# Shaping a minibinder against a bacterial Tox-SHH domain

The target was a bacterial Tox-SHH domain-containing protein, and the sequence used may represent just one domain of it.

Target sequence: MRKGEINYVHFNKTHKDSLPKPKGDGPNGGRLQSHHGLQQEWVKNNFSQYGYDSKLAPTITVETGKGLPHTIITNAQTARRNERVASGVGKWSTTLQEEMQFMVGDLTKAGFSRDTTSQVLEQQYKMLDKLGVKYERIDY

The binder was a 70-residue helical miniprotein.

Starting sequence: QVRFRGFVFKNQDEYFDFREEIAKIFLRKNGILDDDELPSQDEIEDVSEYVEEKASDAERRYLLREYERR

Predicted complex (target, then binder):
């Protein structure tokens, strides 16, 4: 059986106060949490000049728990960050293009469809366009 | 330097480590996170925002006390 074969996802135009929901609120007994395409801390470290406000950023609501999609994404993000620290660079020293590529890879690894991944990217691109950030669209 | 409630951190990376530990304490106390589970980046930041902007002084003191005891 494929991990995450039917993944709960809900698209939010903007992020709001989203303290984690109780266990069991998700369809697989997990907890629901808003997930940012661009990590909030990465933005704080790399986008201060653009006035990027994560409260206004698009998110998806996804399920967290053992073997569930948001946990898979978290483990991948944490592993890459720990590798950067072990290599002597900062936690948030990636480029925008790297972060967008990781975004795609993480969603794919978590079992989200190509259509869902594309929509996450397109919402993120809209915010980048609004702020005048230069980027190259991800070819995946 | 980064400062929070009398704590001084060398840089944003160390402040993030502090916020991650605070988030773990908060989420475990509330029964949301298991002891062997890592919080997501999203959870760390959302709890951090709550602690920085909305939590009562009593709740902040509790979290800081637990942080110092570990």
């Amino acid at each position: 059986m494929r991990k995450g074969e039917i993944n709960y996802v809900h698209f939010n135009k903007t992020h709001k106060d989203s303290l984690p929901k109780p266990k069991g609120d998700g369809p697989n007994g997990g907890r629901l949490q808003s997930h940012h395409g661009l990590q909030q801390e990465w933005v704080k470290n790399n986008f201060s000049q653009y006035g990027y406000d994560s409260k206004l950023a698009p998110t998806i609501t996804v399920e967290t728990g053992k073997g569930l999609p948001h946990t898979i994404i978290t483990n991948a993000q944490t592993a890459r960050r720990n590798e950067r620290v072990a290599s002597g660079v900062g936690k948030w020293s990636t480029t925008l293009q790297e972060e967008m590529q990781f975004m795609v890879g993480d969603l794919t690894k978590a079992g989200f469809s190509r259509d869902t991944t594309s929509q996450v990217l397109e919402q993120q691109y809209k915010m980048l366009d609004k702020l005048g950030v230069k980027y190259e669209r991800i070819d995946y | 330097q980064v400062r929070f409630r009398g704590f001084v951190f060398k840089n944003q990376d160390e402040y993030f480590d502090f916020r991650e530990e605070i988030a773990k304490i908060f989420l475990r106390k509330n029964g949301i996170l298991d002891d062997d589970e890592l919080p997501s980046q999203d959870e760390i930041e959302d709890v951090s925002e709550y602690v920085e902007e909305k939590a009562s002084d009593a709740e902040r003191r509790y979290l800081l006390r637990e942080y110092e005891r570990r």

The target site was largely polar. Its helices presented Q40, E41, K44, K55, T74 and R81, its strands R31 and Q33, and its loops K23, H36, Q39, K91 and W92. The binder met it with two helices and the loop between them.

All structures and outcomes here are model predictions, and experiments might show something different. Each step changed the reference, meaning the best design so far, and was judged against it.

## The two contacting helices

In step 1, editing the binder by F16I/P39Q was predicted to make it bind far less strongly. F16, in helix 1, had rested against the target's E41, R81, K91 and W92, while P39, in the loop, only grazed the target's T74. The variant could not be placed reliably, so its contacts were unknown. Isoleucine may have covered that patch less well than a flat ring, or losing proline may have loosened the loop.

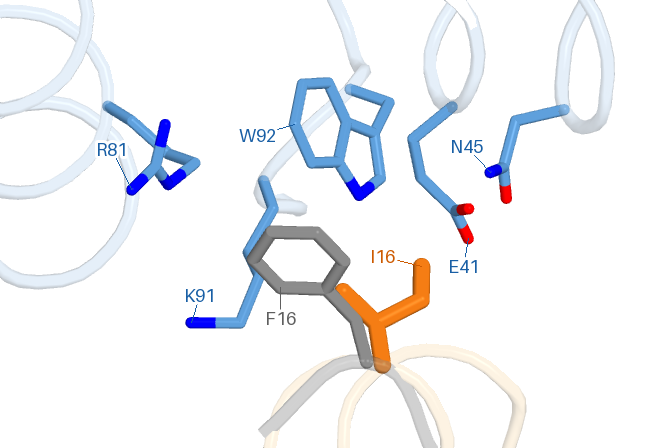
F16I laid onto the earlier design's pose near target E41, R81, K91 and W92, with the old side chain gray, the new one orange and target residues blue. Each close-up shows one of several predicted models, with close polar atoms joined by dashes; the description keeps to bonds found in a majority of the models.

In step 2, Q41D/E43D, taken as a pair, appeared to favor predicted binding greatly. At the start of helix 2, Q41 had made only glancing contacts. D41 settled against the target's Q39 and Q40 and hydrogen-bonded to the backbone of Q40 and E41. D43 gave up E43's packing against the target's P20 and Q33, but kept the salt bridge to R31 and added a hydrogen bond to Q33. The shorter side chains plausibly fitted these polar groups more closely, outweighing the lost links from binder E37 to target R31 and binder D42 to target H35. This variant became the reference.

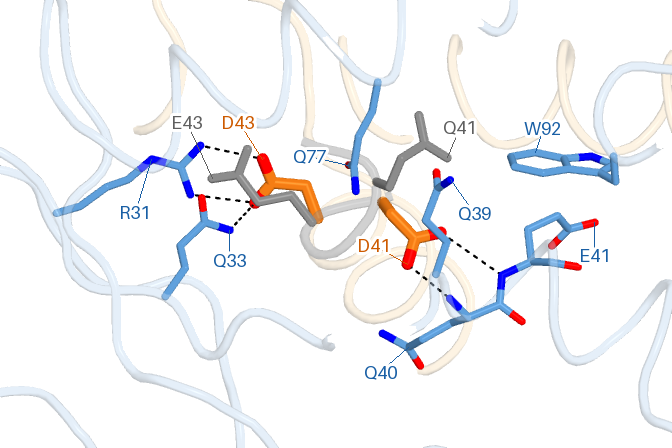
Q41D/E43D with target R31, Q33, Q39, Q40 and E41.

## The loop and its flanking helices

For the I32Y/E53A variant in step 3, the computed strength of binding persisted. In the loop, Y32 kept contact with the target's R31, added a hydrogen bond involving the backbone there, and reached P22. In helix 2, A53 lost a marginal contact with the target's K55. The extra contacts brought no net advantage, and the reference stayed.

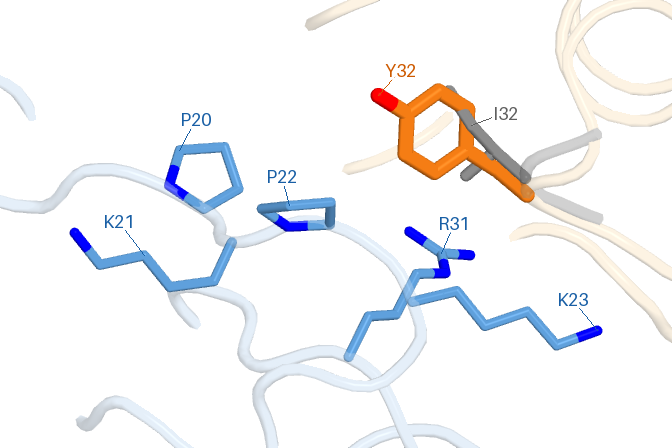
I32Y with target P22 and R31.

Step 4 modeled Q12H/D13L, which appeared to impair binding severely. In helix 1, H12 traded a faint contact with the target's N45 for a hydrogen bond to E41. D13 had lain against the target's K91 and bonded to its backbone, which a leucine side chain cannot do, and L13 merely brushed the surface. Binder D34 and D42 also lost their links to target K23 and Q40, so the cost may have been spread widely. The pair was dropped.

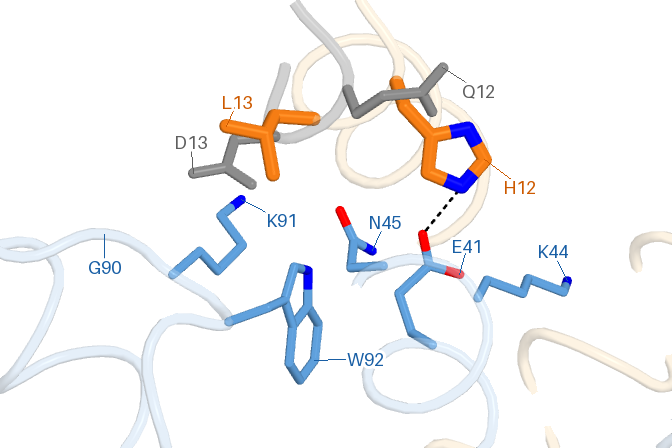
Q12H/D13L with target E41, N45, K91 and W92.

With D34I/E49Y in step 5, the binder was expected to bind far less strongly. D34 in the loop and E49 in helix 2 had formed salt bridges with the target's K23 and K55, respectively. Neither uncharged replacement found a steady partner, and binder D13 lost its backbone bond. Removing both charge pairs was a plausible cause, and the reference was kept.

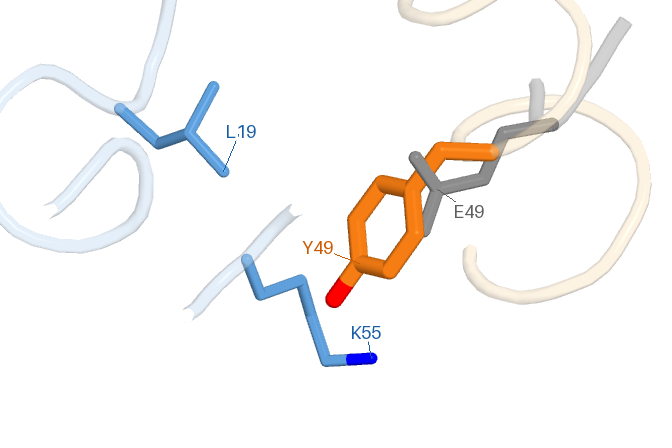
E49Y with target L19 and K55.

## The start of helix 2 and the aromatic patch

Taken together, F16Y/D42T in step 6 appeared to disfavor binding in the model. Y16 hydrogen-bonded to the target's R81 but no longer packed against R81 or K91. D42 had touched the target's H15 and bonded to H36 and Q40, whereas T42 turned to Q33 and the backbone of S34. Binder D34 switched from target K23 to K66, and D13's bond disappeared. Either change could have been responsible, and neither was kept.

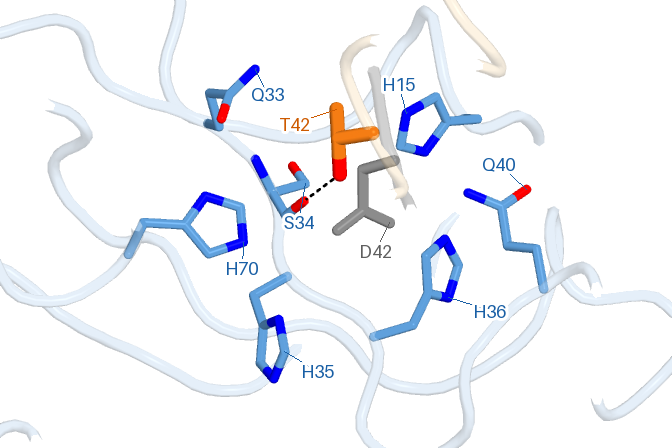
D42T with target H15, Q33, S34, H36 and Q40.

For S40L/D41L in step 7, predicted binding shrank sharply. L40, at the loop's end, still touched the target's T74 but lost serine's hydrogen bond to Q33. L41 left the target's Q39 and Q40 for T74, Q77, T78 and R81. The binder shifted, gaining hydrogen bonds along helix 2 while losing packing from F16 to target R81 and from I32 to target R31. The original polar pair had probably helped set the pose, and it was retained.

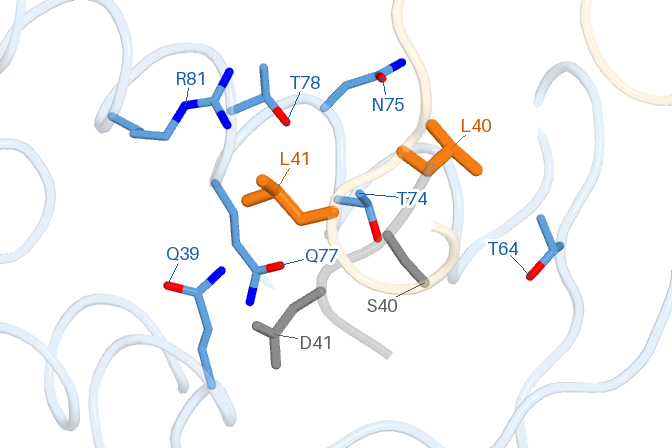
S40L/D41L with target Q39, T74, Q77, T78 and R81.

Step 8 modeled D41E/D42S, which appeared to leave binding about unchanged, so the reference stood. Binder E41 reproduced D41's packing and backbone bonds, and S42 made the same contacts as T42 had. That cast suspicion on F16Y in step 6, without isolating it. Binder D13 and D34 again lost their bonds to target K91 and K23, so those losses alone could not explain the earlier declines.

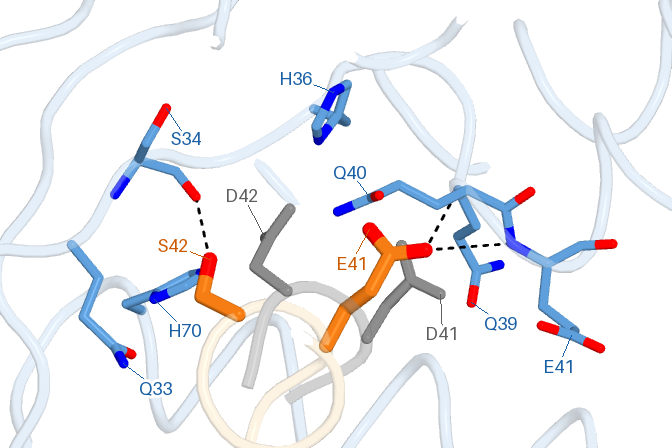
D41E/D42S with target Q33, S34, Q39, Q40 and E41.

Editing by D13W/S40Y in step 9 was predicted to weaken binding greatly. Large rings replaced two small residues that had bonded to the target's K91 backbone and Q33. No dependable placement emerged, so crowding was only a possible explanation. The variant was discarded.

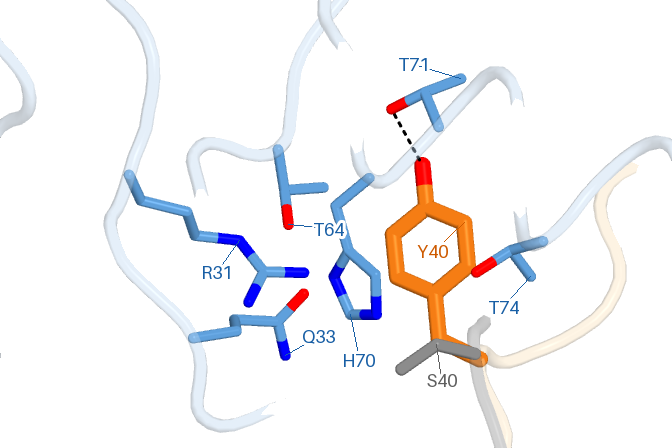
S40Y with target Q33, H70 and T74.

## Charged positions along the interface

In step 10, E20R/E59M appeared strongly unfavorable to computed binding. In helix 1, E20 had barely reached the target's R81. R20 formed a salt bridge with the target's E41 but brought positive charge close to R81 and K91. Binder F16 lost its packing against both, and D13 its backbone bond. Position 59, in helix 3, had no steady target contact before or after, making repulsion at position 20 the likelier cause. Both changes were dropped.

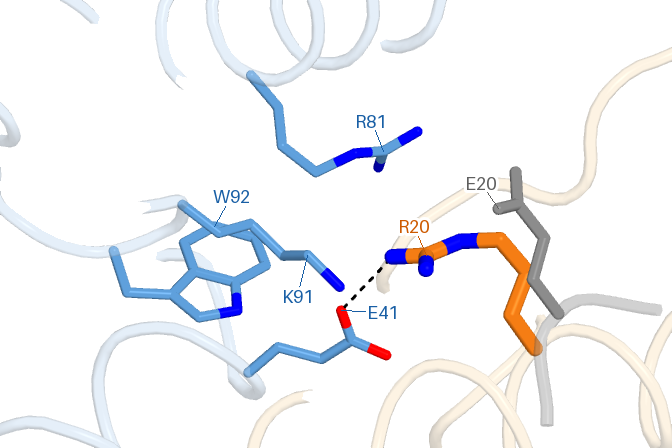
E20R with target E41, R81 and K91.

For D41H/E49W in step 11, modeled binding declined. H41 stayed against the target's Q39 and Q40 and also packed on E41, but kept only the backbone bond to E41. W49 lost the salt bridge to the target's K55 and gained nothing steady. Either loss could have mattered, and the reference remained.

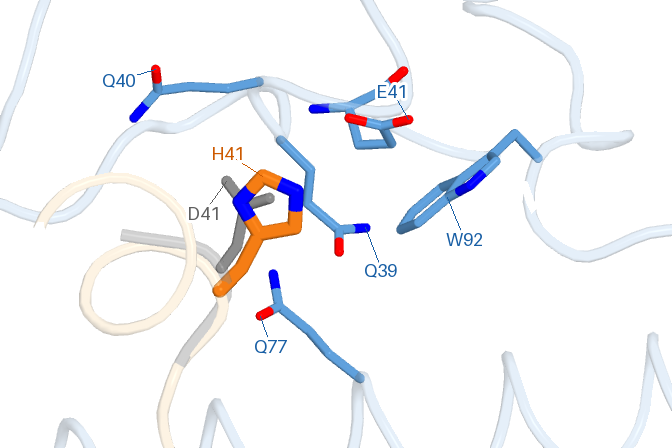
D41H with target Q39, Q40 and E41.

Step 12 modeled E37K/E45Y, which appeared to impair binding greatly. In the loop, K37 lost faint contacts with the target's G65 and K66. In helix 2, Y45 still lay against the target's Q40 and removed a negative charge near E41, but forfeited the salt bridge to K44. Binder D13 and D34 lost their bonds too. A lysine near the target's basic residues, or a ring with no polar partner, may have been costly. Neither was carried forward.

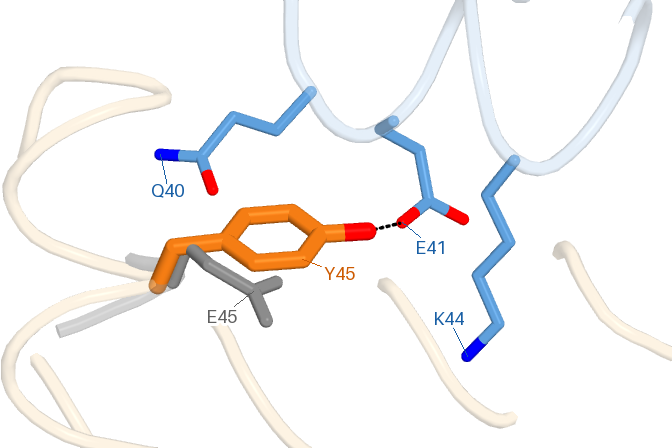
E45Y with target Q40, E41 and K44.

## Around the target's Q40 and E41

With F16Y/D41Y in step 13, the binder was expected to bind much less strongly. Y16 lost packing against the target's R81. Y41 hydrogen-bonded to R81 and touched Q39, Q77 and W92, but abandoned both backbone bonds, while binder D34 lost target K23. As with leucine and histidine, a residue at position 41 that could not keep both bonds accompanied a decline. The reference held.

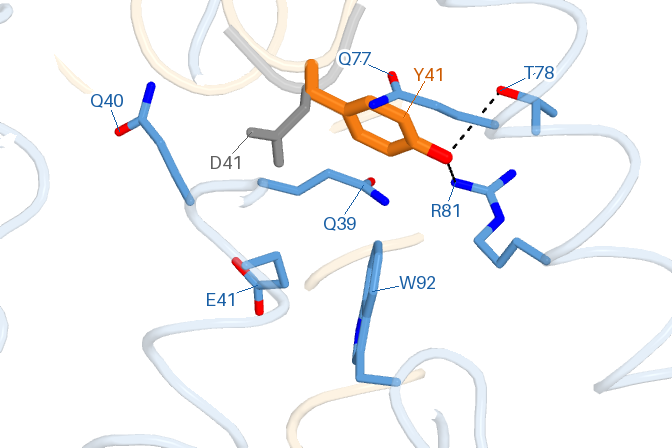
D41Y with target Q39, Q40, E41, Q77, R81 and W92.

Taken as a pair, E45Q/D57S in step 14 appeared to favor predicted binding. Binder E45 had paired with the target's K44 while sitting near the like-charged E41. Q45 still packed against Q40 and hydrogen-bonded to both E41 and K44, as an amide can donate and accept. This was the likelier source of the gain, since position 57 in helix 3 made no steady target contact either way, though the two were not tested apart. Binder D41 now lay near the target's acidic E41, yet the variant became the reference.

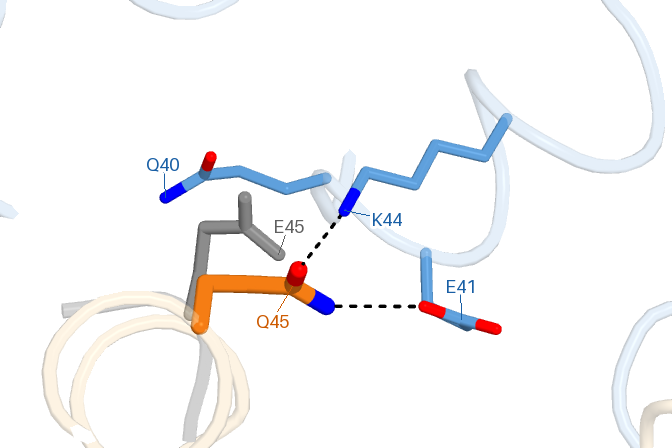
E45Q with target Q40, E41 and K44.

For D34E/Q45L in step 15, computed binding held about level, and the reference was unchanged. E34 preserved the salt bridge to the target's K23. L45 gave up glutamine's contacts and packed against the target's S54. Binder D42 lost its bond to target Q40, but binder E20 and D46 gained links to target R81 and H15, and binder D41 was no longer close to the like-charged target E41. These shifts may have compensated, so Q45's hydrogen bonds were not indispensable.

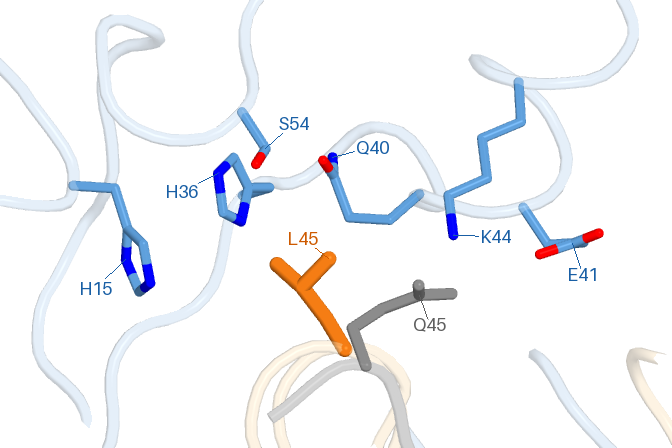
Q45L with target Q40, E41, K44 and S54.

## The edges of the site

Step 16 modeled L38E/E49Y, which appeared to leave binding essentially unaffected and was not adopted. In the loop, E38 rested against the target's T78 as leucine had. Y49 lost the salt bridge to the target's K55 and only skimmed D17. That bridge therefore seemed dispensable here, pointing toward D34I in step 5 and D41H in step 11, although the references and accompanying changes differed.

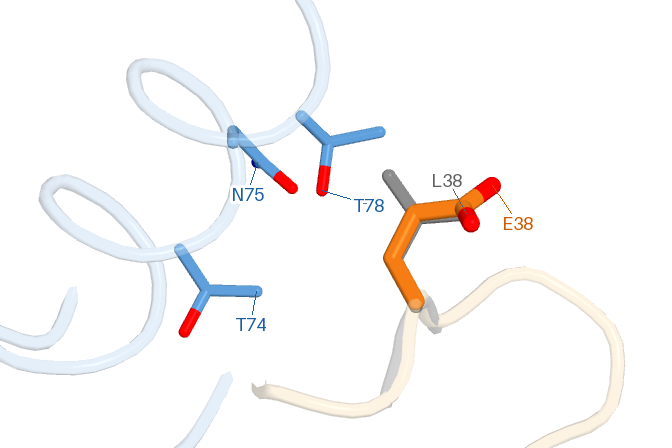
L38E with target T74, N75 and T78.

## The resulting interface

The best design came from step 14 and carried Q41D/E43D/E45Q/D57S. It was predicted to bind far better than the starting design, with a confidently modeled interface.

Final sequence: QVRFRGFVFKNQDEYFDFREEIAKIFLRKNGILDDDELPSDDDIQDVSEYVEEKASSAERRYLLREYERR

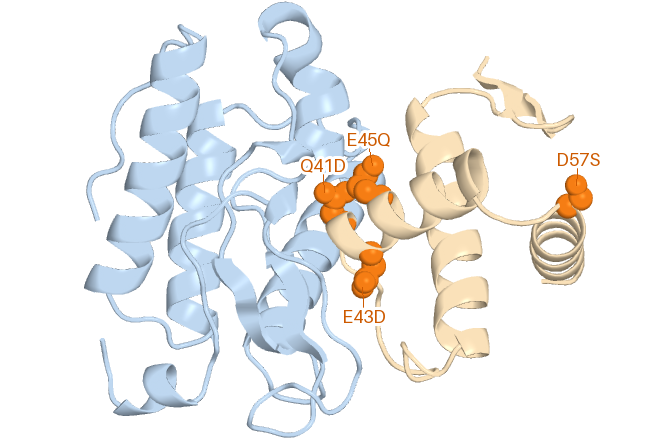
The whole final complex, with the target pale blue, the binder pale orange and side chains that differ from the start shown as orange spheres.

Because changes came in pairs, preferences at single positions remained inferences. The predictions favored a polar start to binder helix 2: aspartate or glutamate at 41 to engage the backbone of target Q40 and E41, aspartate at 43 for target R31 and Q33, and glutamine at 45 between target E41 and K44, with leucine tolerated there. They also favored keeping binder F16 against the target's R81, K91 and W92, small polar residues at 13 and 40, and an acid at 34 facing target K23. Binder positions 32, 38, 42, 49 and 53 accepted some substitution.

The predictions argued against bulky nonpolar or aromatic residues at binder positions 13, 40 and 41, against replacing F16, and against positive charge at 20 or 37, near the target's basic side chains.